# Mutating a minibinder against a TraR/DksA family regulator

The target was a TraR/DksA family transcriptional regulator from an Actinomycetota bacterium.

Target sequence: MTDTTSQPFTKDELVEIRAGLAQQAATLRHDLADTRSDIDGITQDSGSAAGDDLADSGSKIFEREQEMYVAEQISESLSQVLFAIERIDEGTYGICEDCGLQIGRERLEAYPRATLCMSCKKRRAREG

Starting binder sequence: SRIRYLYLIFRLQRIIDSADDNDEGADEEAEEIDREFEEAARAAGGDDSVRMQELLREFEYYRRLWRRLRAAAQ

This is the structural model for those sequences.
Amino acid sequence: MTDTTSQPFTKDELVEIRAGLAQQAATLRHDLADTRSDIDGITQDSGSAAGDDLADSGSKIFEREQEMYVAEQISESLSQVLFAIERIDEGTYGICEDCGLQIGRERLEAYPRATLCMSCKKRRAREG
Amino acid sequence: SRIRYLYLIFRLQRIIDSADDNDEGADEEAEEIDREFEEAARAAGGDDSVRMQELLREFEYYRRLWRRLRAAAQ
């Protein structure tokens, strides 16, 4: 009889989850460094001339916006992955921060970085 | 290129994380992301680099995840 009332995962499962998150963190760090290097190169490019091809100018502006957006998202994802690893090490992974009940396994399979159960996430979205 | 696929992946991840069961705007944006992905894949002409293959698999993972979440919401 297994009595794991505080979290949905076994110790062996948590080891596997932690290893996957550590790999994700390594990948995200590499992607972030590459994306920041690309942004640095673009910020020195100011060559739009008066009356030039609008599609060409729009393409450069759009590319810069995509790179900045991607860098922000990588940074946020990295923080979330590191936080999830910390929760594993503290023994709180899979426990909702708001209500203290288990986060559903299917939600964690879909979004391993989740810190709220679906009910609490929906309640927070309604409030605010 | 790599940035375009990462852009589409992160847009899709945001929809997955934030969509309400009745969010028609999220459904419309997911359809646009699918179109943009198919256009980018067609234009790439089968780039077989290891990193590009990883990004394509990652996008397909989140595409399947979105479809599963939408089916469960019905």

All structures and effects on binding described here were computed from a model's assessment of the interface, rather than measured.

## Helix 1 and the target surface around V70

The first mutant, R4L in binder helix 1, ranked about level with the starting design, which remained the reference. The arginine had only grazed target F62 and Q66, and leucine grazed Q66. Elsewhere, binder I16 gained packing against target A110 and binder D20 a salt bridge to target K122, without evident benefit.

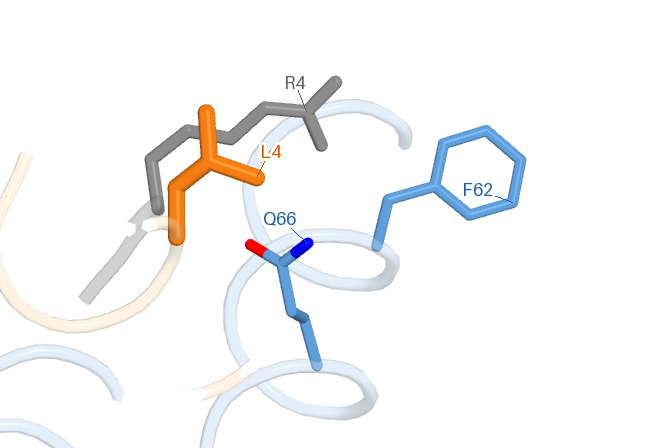
R4L, with the old side chain in gray, the new one in orange, and target F62 and Q66 in blue. Dashes in these pictures mark polar contacts in a single prediction; some don't hold up in repeat predictions, and the text doesn't count them.

L6N was predicted to bind worse. The leucine had rested against target V70, and with asparagine the model could not place the binder reliably. A polar amide is probably a poor substitute against a nonpolar valine.

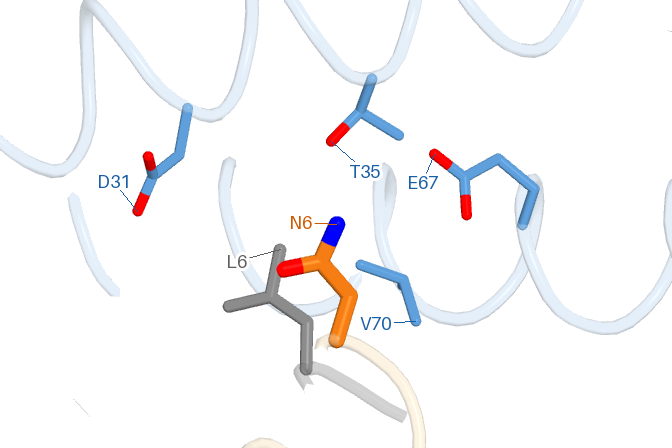
L6N with target D31, T35, E67 and V70.

F10Y/Q13L/R14N/R64E left predicted affinity about unchanged and was not kept. Binder Y10 retained the packing on target Q73 and I74 and added L28, while binder L13 reached target Y111. Position 14 traded a hydrogen bond to target Q73 and a salt bridge to E76 for a hydrogen bond to Y69. Position 64 had no stable partner. Gains and losses may have cancelled.

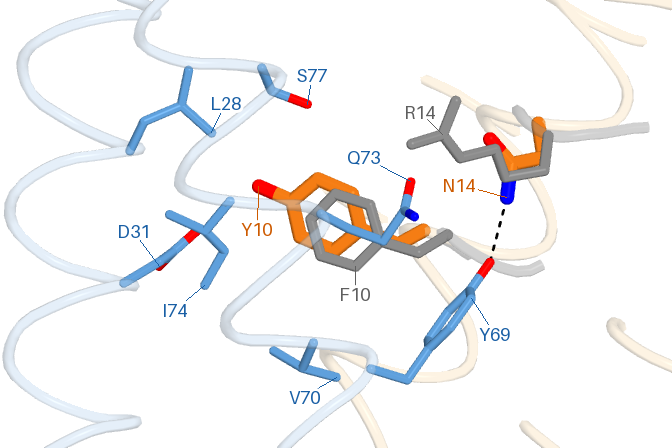
F10Y and R14N near target L28, Y69, Q73 and I74.

With L6F, predicted affinity decreased. The packing of leucine on target V70 again gave way to an uncertain binding mode. Since phenylalanine is also hydrophobic, the site seemed to depend on size or shape too.

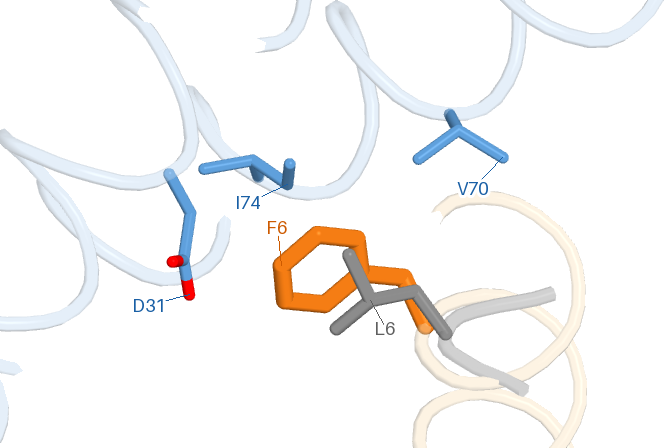
L6F beside target D31, V70 and I74.

F10T/E28R was predicted to bind far better and became the reference. Threonine kept the contact with target Q73 but gave up I74, and position 28, in helix 2, had no lasting contact before or after. Binder L6 moved from target V70 to D31, binder I3 gained target D38 as binder R2 lost its salt bridge there, and binder Q13 hydrogen-bonded to target S77. Removing the ring may have let helix 1 settle differently, although neither mutation was tested alone.

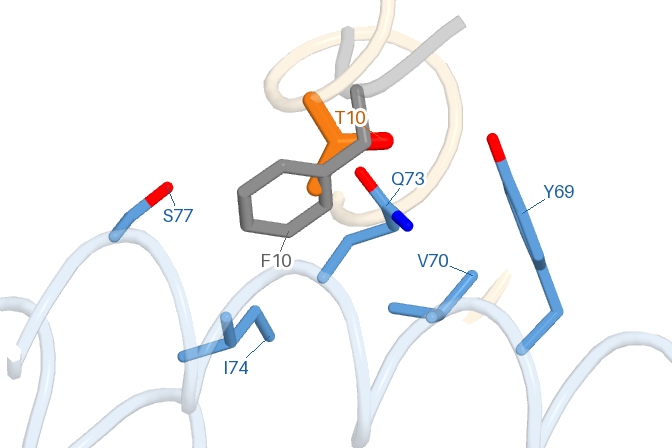
F10T with target Y69, V70, Q73, I74 and S77.

L6V ranked far lower than this new reference. Leucine had now been lying against target D31 and I74, and the valine mutant had no dependable placement. Valine is shorter and branches closer to the backbone, so it may have been unable to span that gap.

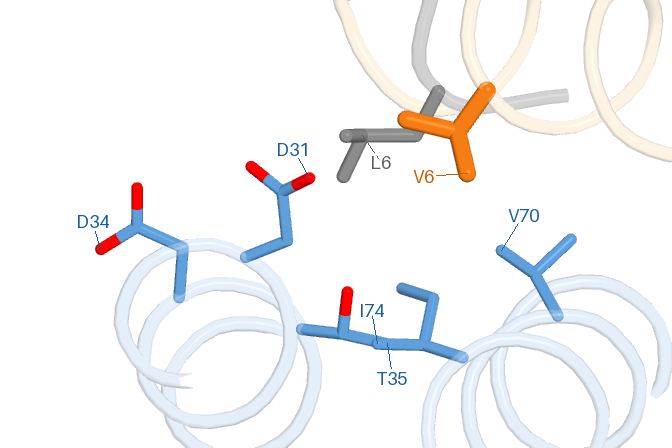
L6V near target D31, V70 and I74.

## Helices 1 and 3 at the acidic patch

R51L, in helix 3, was predicted to destabilize the complex greatly. The arginine had formed salt bridges with target D31 and D34, and had both packed against and hydrogen-bonded to H30. Leucine merely brushed H30 and D34. Having neither a charge nor a side-chain hydrogen bond donor, it apparently could not replace that network.

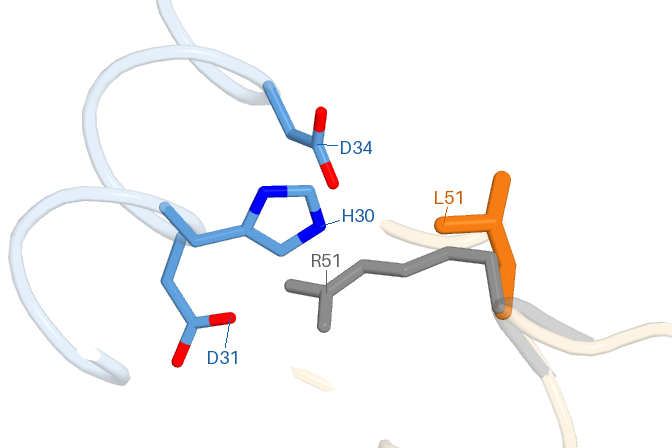
R51L facing target H30, D31 and D34.

By the model, I3R/R14N/S18N/R51N was far less likely to bind. Binder I3 had packed against target T35, D38 and E67, whereas binder R14 and S18 made only glancing contacts. No reliable arrangement emerged for the mutant. Losing the R51 salt bridges was a plausible cause, given R51L, but the other mutations could have contributed.

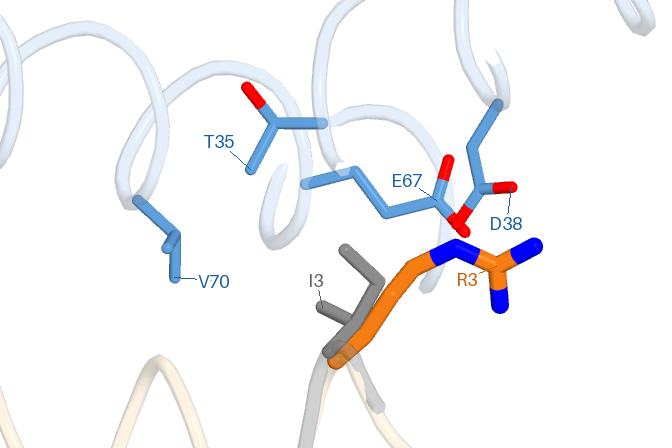
I3R, laid onto the reference pose, with target T35, D38, E67 and V70.

Predicted affinity decreased sharply for R2L/E54A/E58Y/R68H. The mutations removed two salt-bridging arginines, binder R2 paired with target D34 and binder R68 with target E109. Binder E54 had skimmed target H30, and binder E58 had packed on target T27, close to the like charge of D31. Any relief of that repulsion was apparently outweighed, though the mutant's placement was too uncertain to show how.

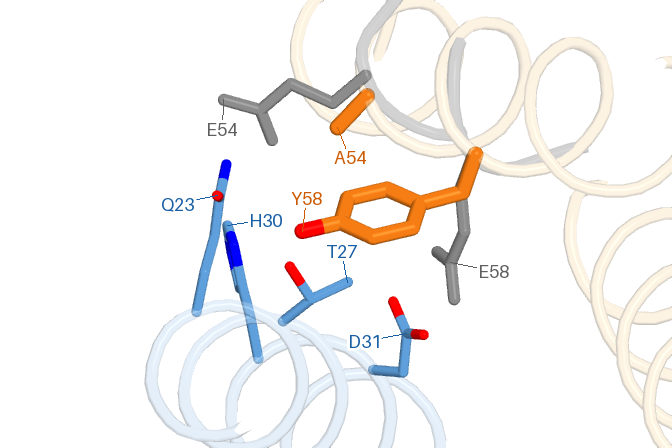
E58Y and E54A, laid onto the reference pose, with target Q23, T27, H30 and D31.

## The surfaces around target A110 and Q73

L65A, in helix 3, was predicted to stabilize the complex and was carried forward. Both side chains packed against target A110, and binder Q13 lost its hydrogen bond to target S77. The contacts did not explain the gain, although a small, helix-favoring residue may have fitted more easily.

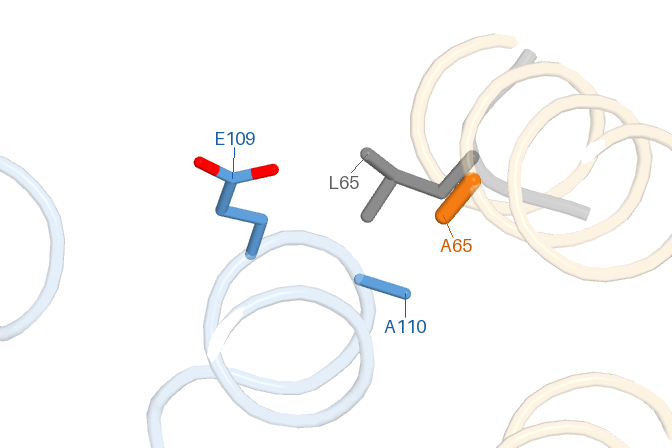
L65A beside target E109 and A110.

R14N alone made no appreciable difference to the ranking, so the reference kept arginine. Asparagine hydrogen-bonded to target Y69 and Q73, where arginine had scarcely reached Y69. New hydrogen bonds need not help, perhaps because the groups involved must give up bonds to water.

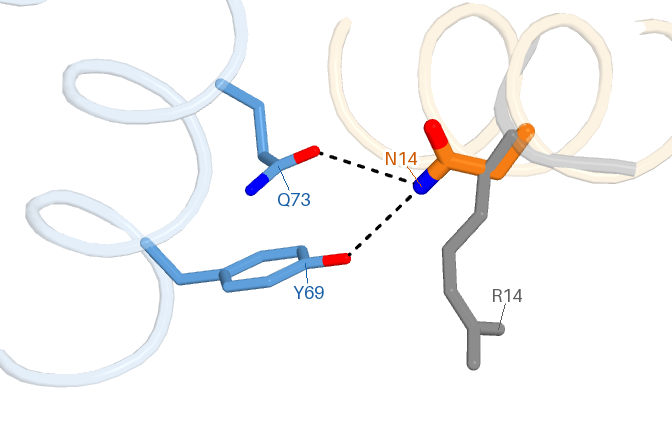
R14N with target Y69 and Q73.

T10Y/R14N was predicted to bind far worse. Tyrosine added packing on target I74 to that on Q73, and binder N14 hydrogen-bonded to target Y69. Binder L6 regained target V70 and binder I3 exchanged target D38 for Q66, recalling the starting design. Binder D20 and E58 lost their contacts with target K122 and T27, respectively. Because R14N alone was neutral, the likely cause was the ring at position 10 pushing helix 1 back toward its earlier seating.

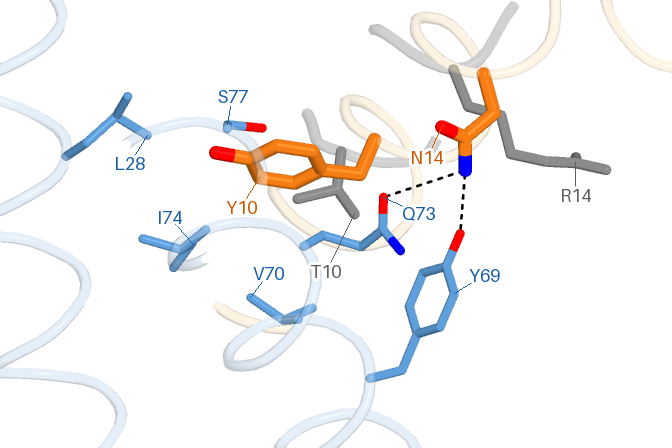
T10Y and R14N near target Y69, V70, Q73 and I74.

Q13L/S18Q/D48M/F59Y ranked much lower. Binder Q13 had hydrogen-bonded to target R113, whereas leucine only brushed S77, Y111 and R113. Position 18 stayed marginal, and positions 48 and 59 had no persistent contacts. The lost hydrogen bond was the most visible change, but Q13L had earlier appeared in a neutral combination, when that bond was absent, and was never isolated.

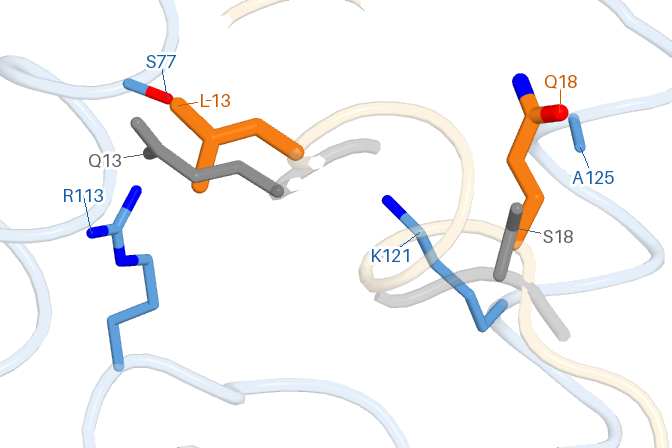
Q13L and S18Q with target S77, R113, K121 and A125.

L6R/Y62H/A65E/A72K was much less likely to bind, according to the model, which found no trustworthy placement. Charged residues replaced binder L6, against target D31 and I74, and binder A65, against target A110. Binder Y62 and A72 had touched the target only lightly. The result fitted the earlier sensitivity of position 6 without proving it responsible.

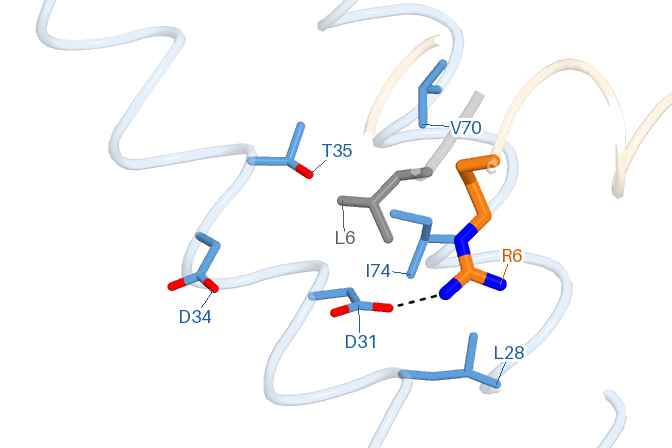
L6R among target L28, D31, D34, T35, V70 and I74.

## The ends of the interface, near target E67 and R107

I3Y/T10S was predicted to destabilize the complex. Binder Y3 kept target E67 and gained packing and a hydrogen bond with E63, but lost T35 and D38. Serine, lacking threonine's methyl group, only grazed target V70, Q73 and I74. Either loss of packing could have mattered.

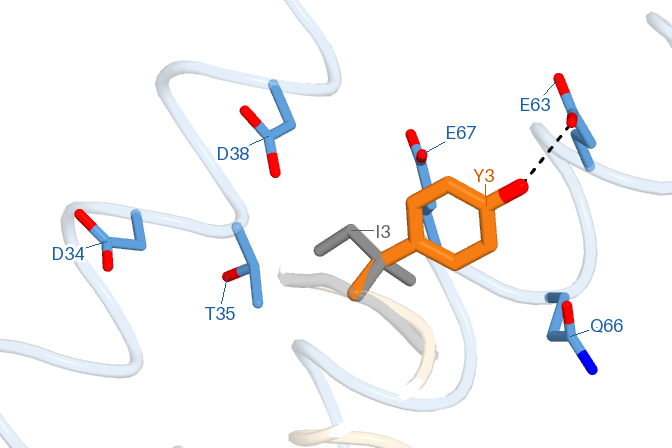
I3Y near target T35, D38, E63 and E67.

Predicted affinity increased with Y5F/D21P/R67Q/L69Y, which became the reference. Binder L69, in helix 3, had packed only on target A110, while tyrosine also covered E106 and R107. Positions 5, 21 and 67 made no consistent contact, and packing was lost between binder D20 and target K122 and between binder A65 and target A110. An aromatic ring can lie along the nonpolar stems of charged side chains, which may explain the gain, but the credit belonged to the whole set.

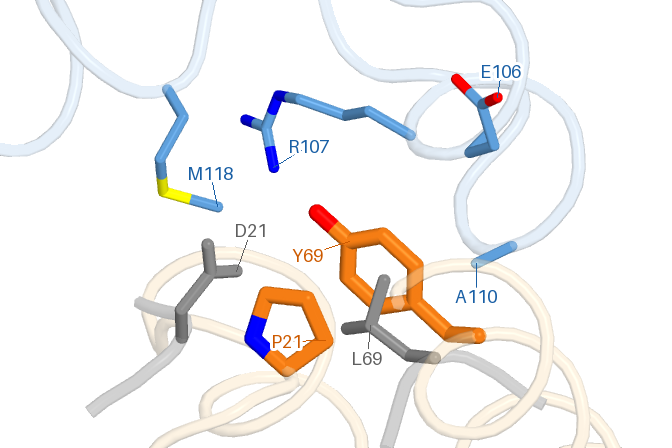
L69Y and D21P with target E106, R107, A110 and M118.

Q13L/D17N/G25I/A65I was predicted to bind much worse. Binder D17, in helix 1, had formed salt bridges with target R107 and K121, a backbone hydrogen bond with R107, and packing with Y111 and K121. Neutral asparagine retained only Y111. Binder positions 13 and 62 lost hydrogen bonds to target R113, as did binder E54 to target H30. Binder I65 packed on target A110, and position 25 had no stable partner. The lost charge was a reasonable suspect, though untested alone.

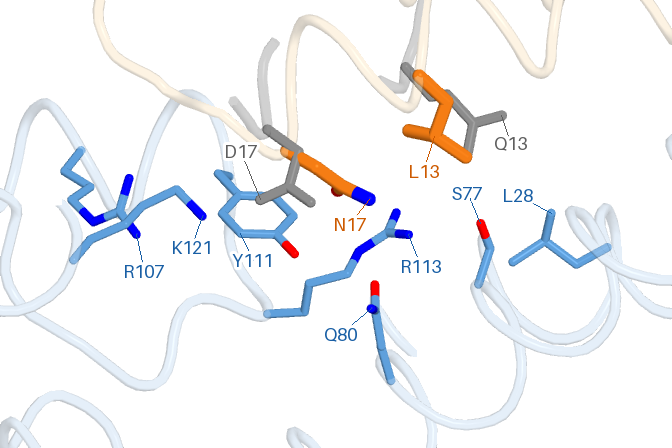
D17N and Q13L near target S77, R107, Y111, R113 and K121.

## What the target wants from a binder

The best design carried Y5F/F10T/D21P/E28R/L65A/R67Q/L69Y. It ranked far higher than the start, and its interface was predicted with confidence.

Final binder sequence: SRIRFLYLITRLQRIIDSADPNDEGADREAEEIDREFEEAARAAGGDDSVRMQELLREFEYYRRAWQRYRAAAQ

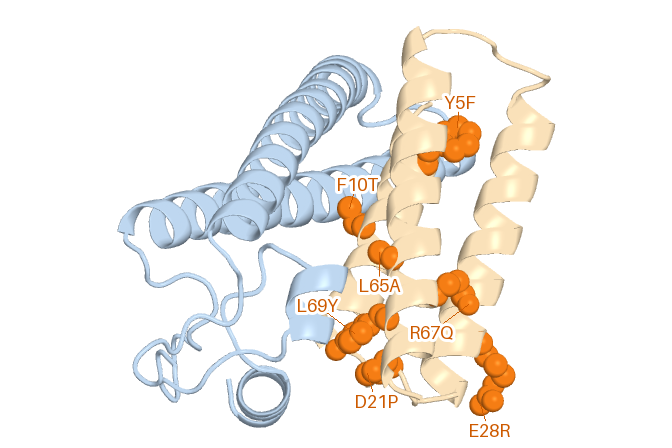
The final complex, with the target in pale blue, the binder in pale orange, and side chains that differ from the start as orange spheres.

The clearest preferences in the predictions came from single mutations. They favored leucine at binder position 6, against target D31 and I74, over asparagine, phenylalanine or valine. They also favored arginine over leucine at 51, facing target D31 and D34, and alanine over leucine at 65, near target A110.

With less certainty, the combined mutants favored isoleucine at 3, against target T35, D38 and E67, and a compact threonine at 10, against target Q73. They also supported glutamine at 13 for target R113, aspartate at 17 for target R107 and K121, and tyrosine at 69 over target E106, R107 and A110.

Overall, the predictions favored opposite charges at the target's acidic and basic patches, with closely sized side chains between them. They argued against replacing L6, restoring a ring at 10, or removing the charges at 17 and 51, and they gave no reward for extra hydrogen bonds at 14.